Biochemist: The target is the CRISPR-associated endoribonuclease Cas2 from Ferrovum.

Target sequence: MRLWMICYDITDDHARREMEKLLYGFGEKVNFTVFECTLQARQFDALWQRMVALINEGSDSLRAYPLCTWCEERVAFEGRGRRPGLPIDWII

Starting antibody Fv, with heavy (H:) and light (L:) chains each numbered sequentially: VH: QVQLQESGPGLVAPSQSLSITCTVSGFSLTSYPVNWVRQPPGKGLEWLGMIFDDGYTDYNSALKSRLSISKDNSKSQVFLKMNSLHTDDTARYYCARLGIGAYAYWGQGTTLTVSS VL: DIVLTQSPASLSASVGETVTITCRASGNILGLLAWYQQKQGKSPQLLVYSASNLEDGVPSRFSGSGSGTQYSLKINSLQPEDFGSYYCQHDLDSPSTFGGGTKLEIK

A model of the two together, with the target as the first chain:
Amino acid sequence: MRLWMICYDITDDHARREMEKLLYGFGEKVNFTVFECTLQARQFDALWQRMVALINEGSDSLRAYPLCTWCEERVAFEGRGRRPGLPIDWII
Amino acid sequence: QVQLQESGPGLVAPSQSLSITCTVSGFSLTSYPVNWVRQPPGKGLEWLGMIFDDGYTDYNSALKSRLSISKDNSKSQVFLKMNSLHTDDTARYYCARLGIGAYAYWGQGTTLTVSS
Amino acid sequence: DIVLTQSPASLSASVGETVTITCRASGNILGLLAWYQQKQGKSPQLLVYSASNLEDGVPSRFSGSGSGTQYSLKINSLQPEDFGSYYCQHDLDSPSTFGGGTKLEIK
């Protein structure tokens, strides 16, 4: 399992909503068009293929950044966001 | 802690309209989508639709012409409205919060009976 | 629409037995399969998400597996509290769909 930050810029409304639904299956939305997803390597490969199918290469962009454990522990956040990993509302 | 609670009319006549309210606490409707699911007596679960954090809605295509989902973020309430009810709409109606790949948090559900 | 075909529709077993429930998807759902337990008169409770991850508080006798279009839930050493209904679900794309359910009854 590895934490990924996935962000996209998709111009077509229908494709953008399909991307959003897809990524909710794998992680949490942390900003407009930004998701944090904890994935096994095989899950990422399959997810990437599906995400690429939603992109128009001429107008859209898609990026995925793997975070190591050291990086994950040091993510800074402010506002409504939460520390990556287990949602805080589950730990009360 | 995350909680969802549905409230509705209980009994409604055919051809009338349904309005069910899901009141949430422990999270913000501006941060998480909410889904609606129903279960007819003795039968399985049927997804009705959802409302995204930004207010965009998506519906089960078989029911889309009769459904409307909306919310009031400041009141922490999500609303399900359904028109032109018939007896097949008799079910327990749930709201649920989307988590990672699944619905970890469900309301207790509210029963709707459509009968004259 | 992706259809989930769940089997068996009903199953009788004794305490201490091991059972397996299956869920077949009509298309690849990328491992995004959830399993729920529902007791009579109660809301569904999440057991497994993303095919094989146990929700917090779920006993380790439950395990999920599968990929692509074939998935299963295994319950080792059944306990009295495990009897009830079980549903699989995907939320990959619209509409989200549930399997038809499996009623697990005490023999």

Structural biologist: All structures and binding effects here are computed, not measured.

Biochemist: The first variant is L to W at position L:32, in CDR-L1, where leucine rests against the target's G25 and F26. How does it fare?

Structural biologist: It ranks far worse than the starting design, and no reliable pose emerges. Tryptophan is probably too bulky for this spot.

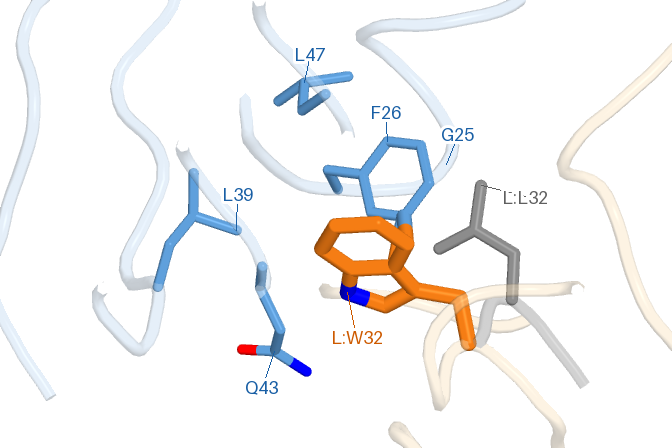
L to W at position L:32 near target G25 and F26, with the old side chain gray, the new one orange and target residues blue. Only one of the repeated predictions is pictured each time, with dashes for its possible hydrogen bonds; only those that persist from model to model count as bonds in the text.

Biochemist: What about Y to F at position H:56, in CDR-H2? The tyrosine lies against the target's R17.

Structural biologist: That is predicted to be harmless, with no real gain, so tyrosine stays. Phenylalanine keeps the contact, suggesting that the hydroxyl adds little.

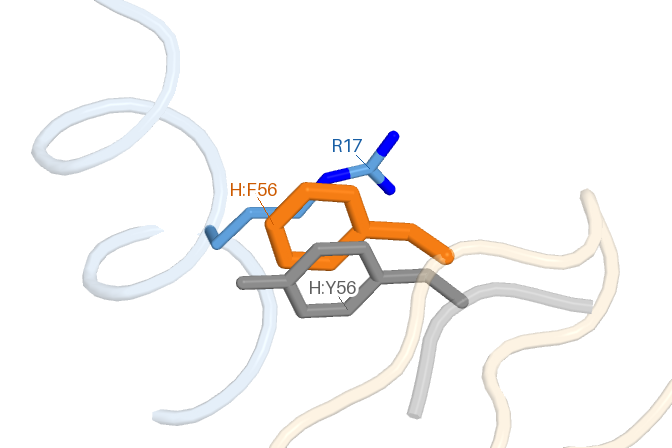
Y to F at position H:56, beside target R17.

Biochemist: Now D to N at position H:53, with S to R at position L:50. The aspartate forms a salt bridge with target K29, close to the negative E20, while the serine grazes G25.

Structural biologist: Predicted affinity decreases, and the pose becomes uncertain. Losing the salt bridge or crowding G25 with arginine could each be responsible.

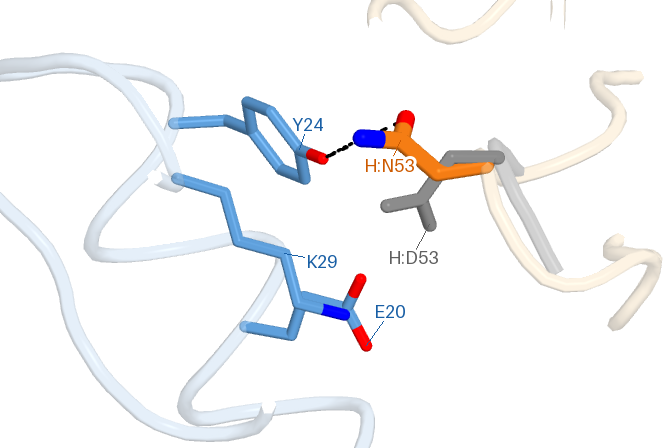
D to N at position H:53, with target E20, Y24 and K29.

Biochemist: Another pair is D to G at position L:56, which has no stable target contact, and L to D at position L:92, which leans on the target's R50.

Structural biologist: The variant scores below the starting design and has no dependable pose. Aspartate might seem a natural partner for arginine, but it sacrifices a nonpolar contact. The other edit could also be the cause.

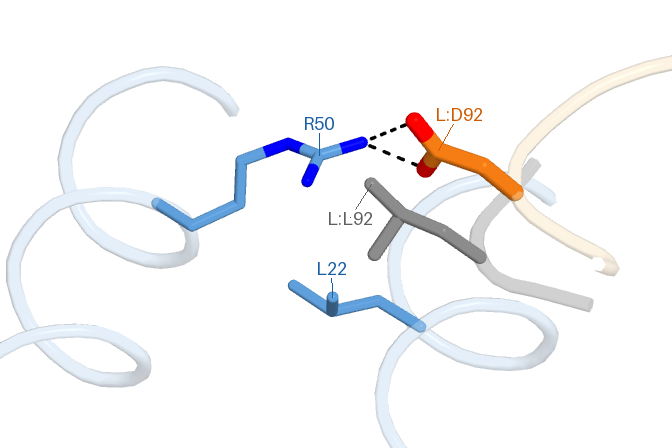
L to D at position L:92, with target L22 and R50.

Biochemist: And L to M at position L:30? This CDR-L1 leucine also touches target R50.

Structural biologist: Predicted affinity increases, making this the best design so far. Methionine keeps R50 and adds the target's F26, A46 and L47. Its longer, flexible side chain apparently reaches a nonpolar helical surface that leucine misses.

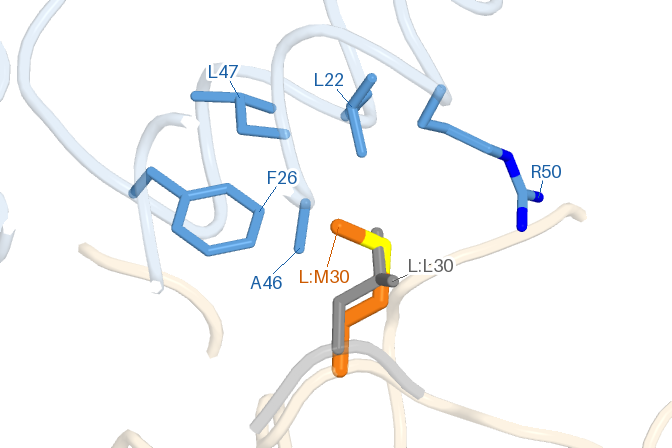
L to M at position L:30, among target F26, A46, L47 and R50.

Biochemist: With that methionine in place, what does L to F at position L:32 do? The leucine there meets target G25 and F26.

Structural biologist: It is predicted to be harmful. The pose shifts, and phenylalanine finds no lasting contact. H:D53 loses its packing against target K29, H:G101 its backbone hydrogen bond to Y24, and L:M30 its contact with F26, while H:D58 nears the like-charged E18. As with tryptophan, bulk is the likely problem.

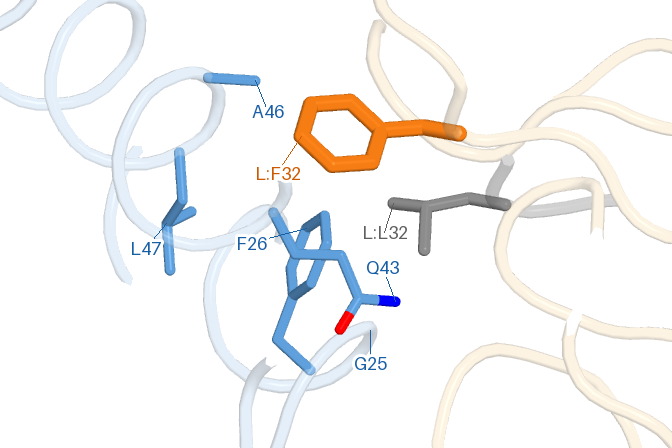
L to F at position L:32, near target G25, F26 and Q43.

Biochemist: Next is M to V at position L:30, where methionine spans target F26, A46, L47 and R50.

Structural biologist: It ranks worse than the best design so far. Valine keeps A46 and R50 but seems too short for F26 and L47. Elsewhere, H:G101 switches its hydrogen bond from target Y24 to G25, H:T30 bonds to R80 and L:L92 touches L22, evidently without compensating.

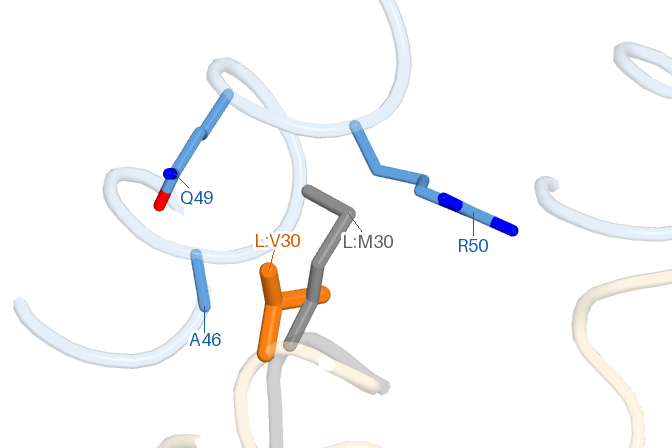
M to V at position L:30 near target A46 and R50, with the old binder overlaid on the new pose.

Biochemist: What of D to H at position H:53 alone, replacing the salt-bridge partner of target K29?

Structural biologist: That is predicted to be severely damaging, and the antibody cannot be placed with confidence. Histidine is larger and lacks the negative charge. Together with the asparagine-containing variant, this suggests that pairing with K29 outweighs any repulsion from E20.

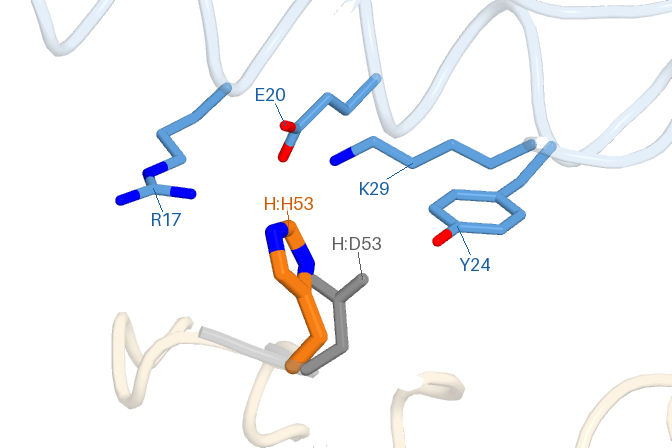
D to H at position H:53, with target R17, E20, Y24 and K29.

Biochemist: How about L to V at position L:32, again at the contact with target G25 and F26?

Structural biologist: It scores above the best design so far and takes its place. Valine keeps both contacts, and L:L92 trades target R50 for F26. Since G25 has no side chain, a compact residue may let the light chain settle closer to the helix, which also fits the results with both aromatics.

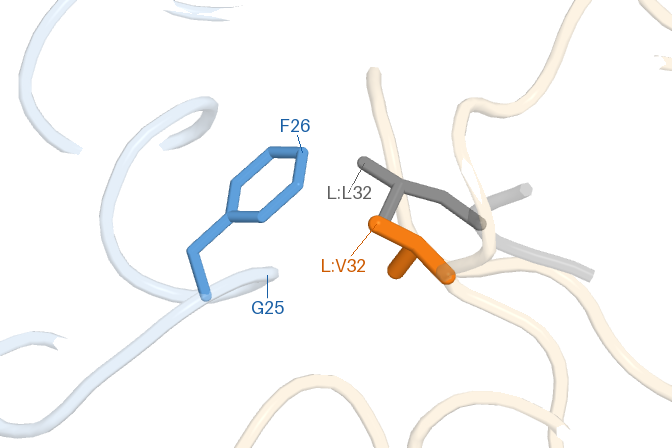
L to V at position L:32, against target G25 and F26.

Biochemist: In CDR-H3 comes G to N at position H:101. The glycine's backbone hydrogen-bonds to that of target Y24.

Structural biologist: Predicted affinity decreases sharply. Asparagine makes no consistent contact, and neighboring H:I100 loses target F26. Such a close approach of backbones probably needs glycine's small size or conformational freedom.

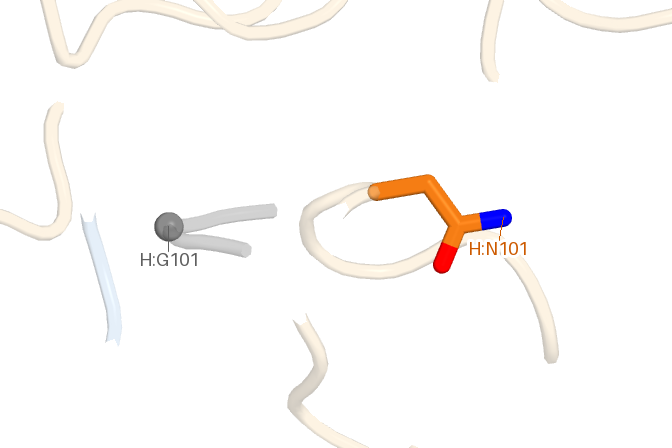
G to N at position H:101, with the old binder overlaid on the new pose.

Biochemist: And G to A at position H:99, a glycine that only brushes target Y24?

Structural biologist: The variant ranks worse. Alanine does not keep that faint contact, and L:M30 loses target L47. The extra methyl may alter the loop's shape, though the contacts don't establish that.

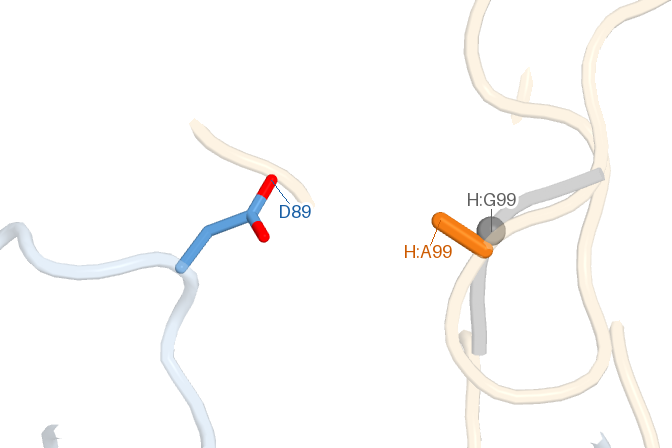
G to A at position H:99, near target D89.

Biochemist: The same loop gets R to W at position H:97, where arginine has no regular target partner.

Structural biologist: It is predicted to be tolerated, ranking about level, and is not kept. Tryptophan reaches I91 near the target's C-terminus, so an added contact need not bring a better rank.

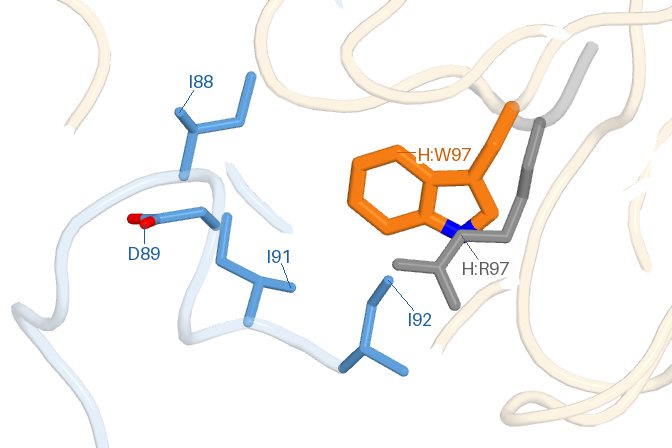
R to W at position H:97, near target I88, D89, I91 and I92.

Biochemist: What about S to G at position L:94, in CDR-L3? The serine sits against target K21.

Structural biologist: Predicted affinity is essentially unchanged, and serine stays. Glycine only skims K21, and H:D54 comes near the target's like-charged E20. The serine contact seems to contribute little.

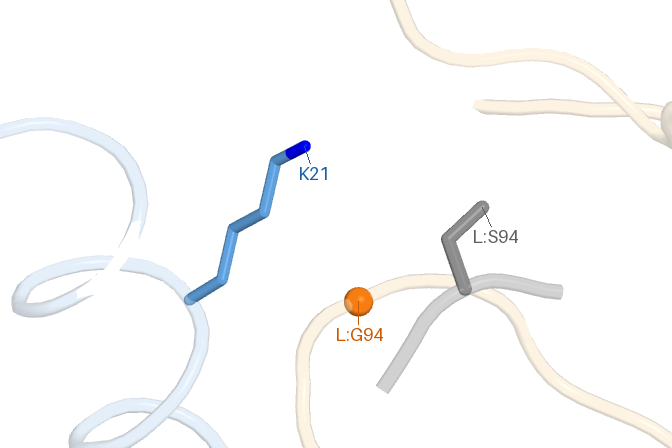
S to G at position L:94 beside target K21, with the old binder overlaid on the new pose.

Biochemist: Now I to Q at position H:100, with V to L at position L:32. The isoleucine covers target F26, G27 and E28, running into a strand, and the valine touches G25 and F26.

Structural biologist: This scores far below the best design so far. The pose moves: glutamine makes only a backbone hydrogen bond to target G25, and leucine keeps only F26. H:G101 loses its bond to Y24 and H:D53 its packing against K29, although L:L92 regains R50 and L:S94 bonds to K21. Losing isoleucine's nonpolar surface plausibly hurts, but leucine already ranks below valine at L:32, so both edits may contribute.

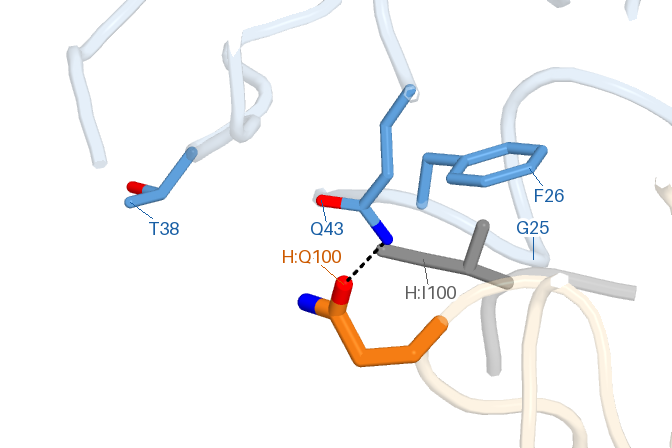
I to Q at position H:100 near target G25 and F26, with the old binder overlaid on the new pose.

Biochemist: And M to P at position H:50? This methionine touches target K21 in the starting design but has no firm contact now.

Structural biologist: It ranks about the same and is not adopted. Proline makes no firm contact either, while H:F52 loses target E20 and H:D54 draws near it. The position appears to matter little to this interface.

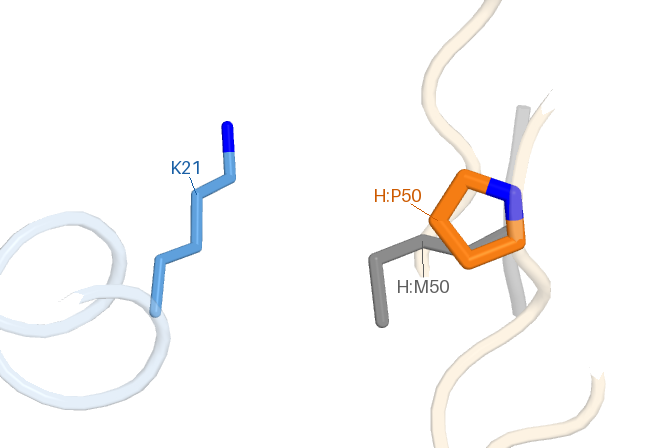
M to P at position H:50, near target K21.

Biochemist: Y to F at position H:56 returns, now alongside L:M30 and L:V32. The tyrosine still lies along target R17.

Structural biologist: Again it is predicted to be harmless, and tyrosine remains. Either ring meets R17, so the hydroxyl looks dispensable here too.

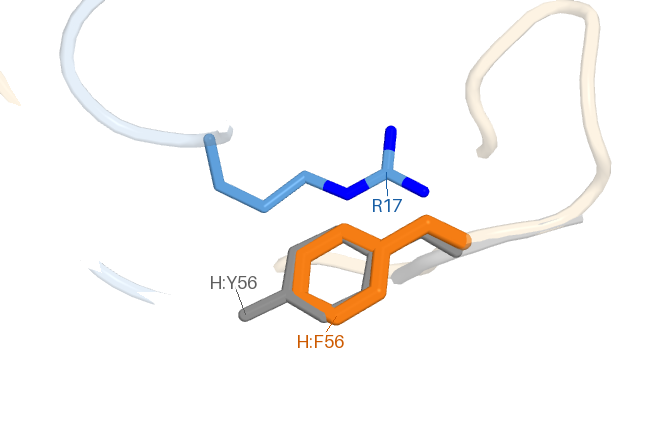
Y to F at position H:56, against target R17.

Biochemist: In CDR-L3, take D to N at position L:91 with D to E at position L:93. The first aspartate just grazes target G25, and the second forms a salt bridge with R50.

Structural biologist: The pair is predicted to be advantageous and becomes the best design so far. Both contacts persist, while L:L92 regains target R50 and H:D58 adds packing against K21. Glutamate's reach may ease the salt bridge, or asparagine may remove an unpaired charge, but neither edit can be credited alone.

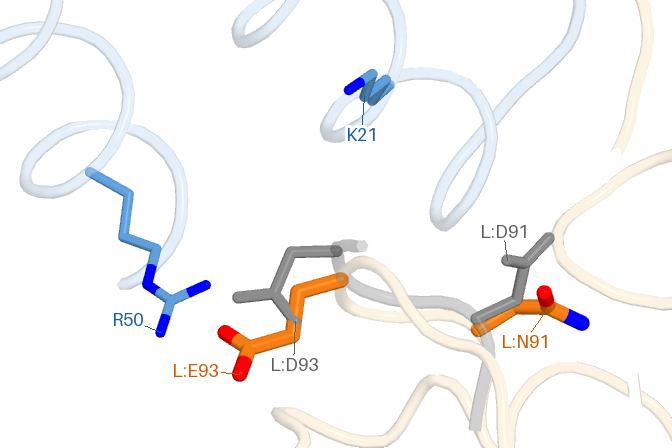
D to N at position L:91 and D to E at position L:93, with target K21 and R50.

Biochemist: What happens with N to S at position L:53, in CDR-L2, which makes no sustained target contact?

Structural biologist: The variant scores level with the best design so far and is not kept. Serine doesn't engage the target either, which probably explains the indifference.

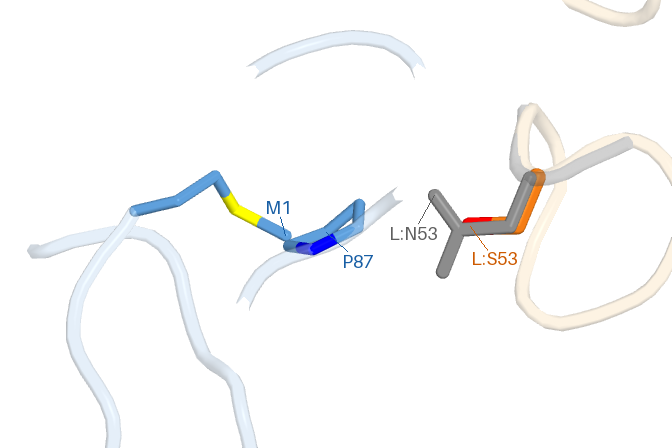
N to S at position L:53, with target M1 and P87.

Biochemist: Which design is best overall?

Structural biologist: The one carrying L:M30, L:V32, L:N91 and L:E93, with the heavy chain unchanged. It ranks far better than the start, and its interface is predicted with confidence.

Final sequence: VH: QVQLQESGPGLVAPSQSLSITCTVSGFSLTSYPVNWVRQPPGKGLEWLGMIFDDGYTDYNSALKSRLSISKDNSKSQVFLKMNSLHTDDTARYYCARLGIGAYAYWGQGTTLTVSS VL: DIVLTQSPASLSASVGETVTITCRASGNIMGVLAWYQQKQGKSPQLLVYSASNLEDGVPSRFSGSGSGTQYSLKINSLQPEDFGSYYCQHNLESPSTFGGGTKLEIK

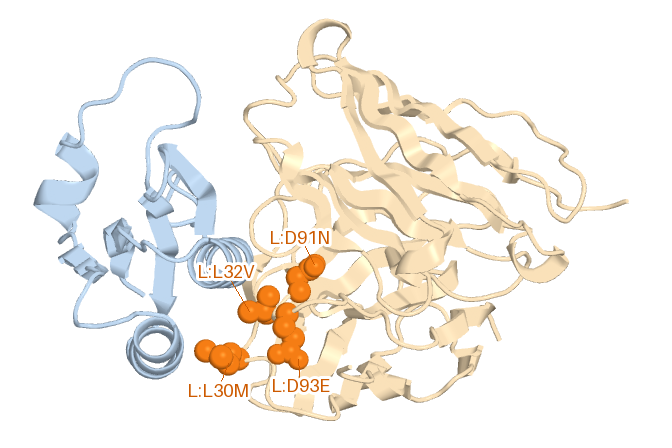
The final complex, with the target pale blue, the binder pale orange and side chains that differ from the start as orange spheres.

Biochemist: So what does this target want from a binder?

Structural biologist: The predictions favor closely fitted nonpolar side chains around its Y24, G25 and F26. That means a long, flexible methionine at L:30, a compact valine at L:32 and glycines at H:99 and H:101, and probably isoleucine at H:100 and leucine at L:92. H:P33, H:F52 and H:L98 surround Y24 in the model, though no variant tests them.

Around that core, acidic residues meet the target's positive charges: H:D53 with K29, H:D54 with R17, H:D58 with K21 and L:E93 with R50. The evidence is strongest for H:D53. Either tyrosine or phenylalanine serves at H:56, and H:50, H:97, L:53 and L:94 accept the replacements tried. The predictions argue against aromatic bulk at L:32, a short side chain at L:30, replacing the aspartate at H:53, and adding side chains to either CDR-H3 glycine.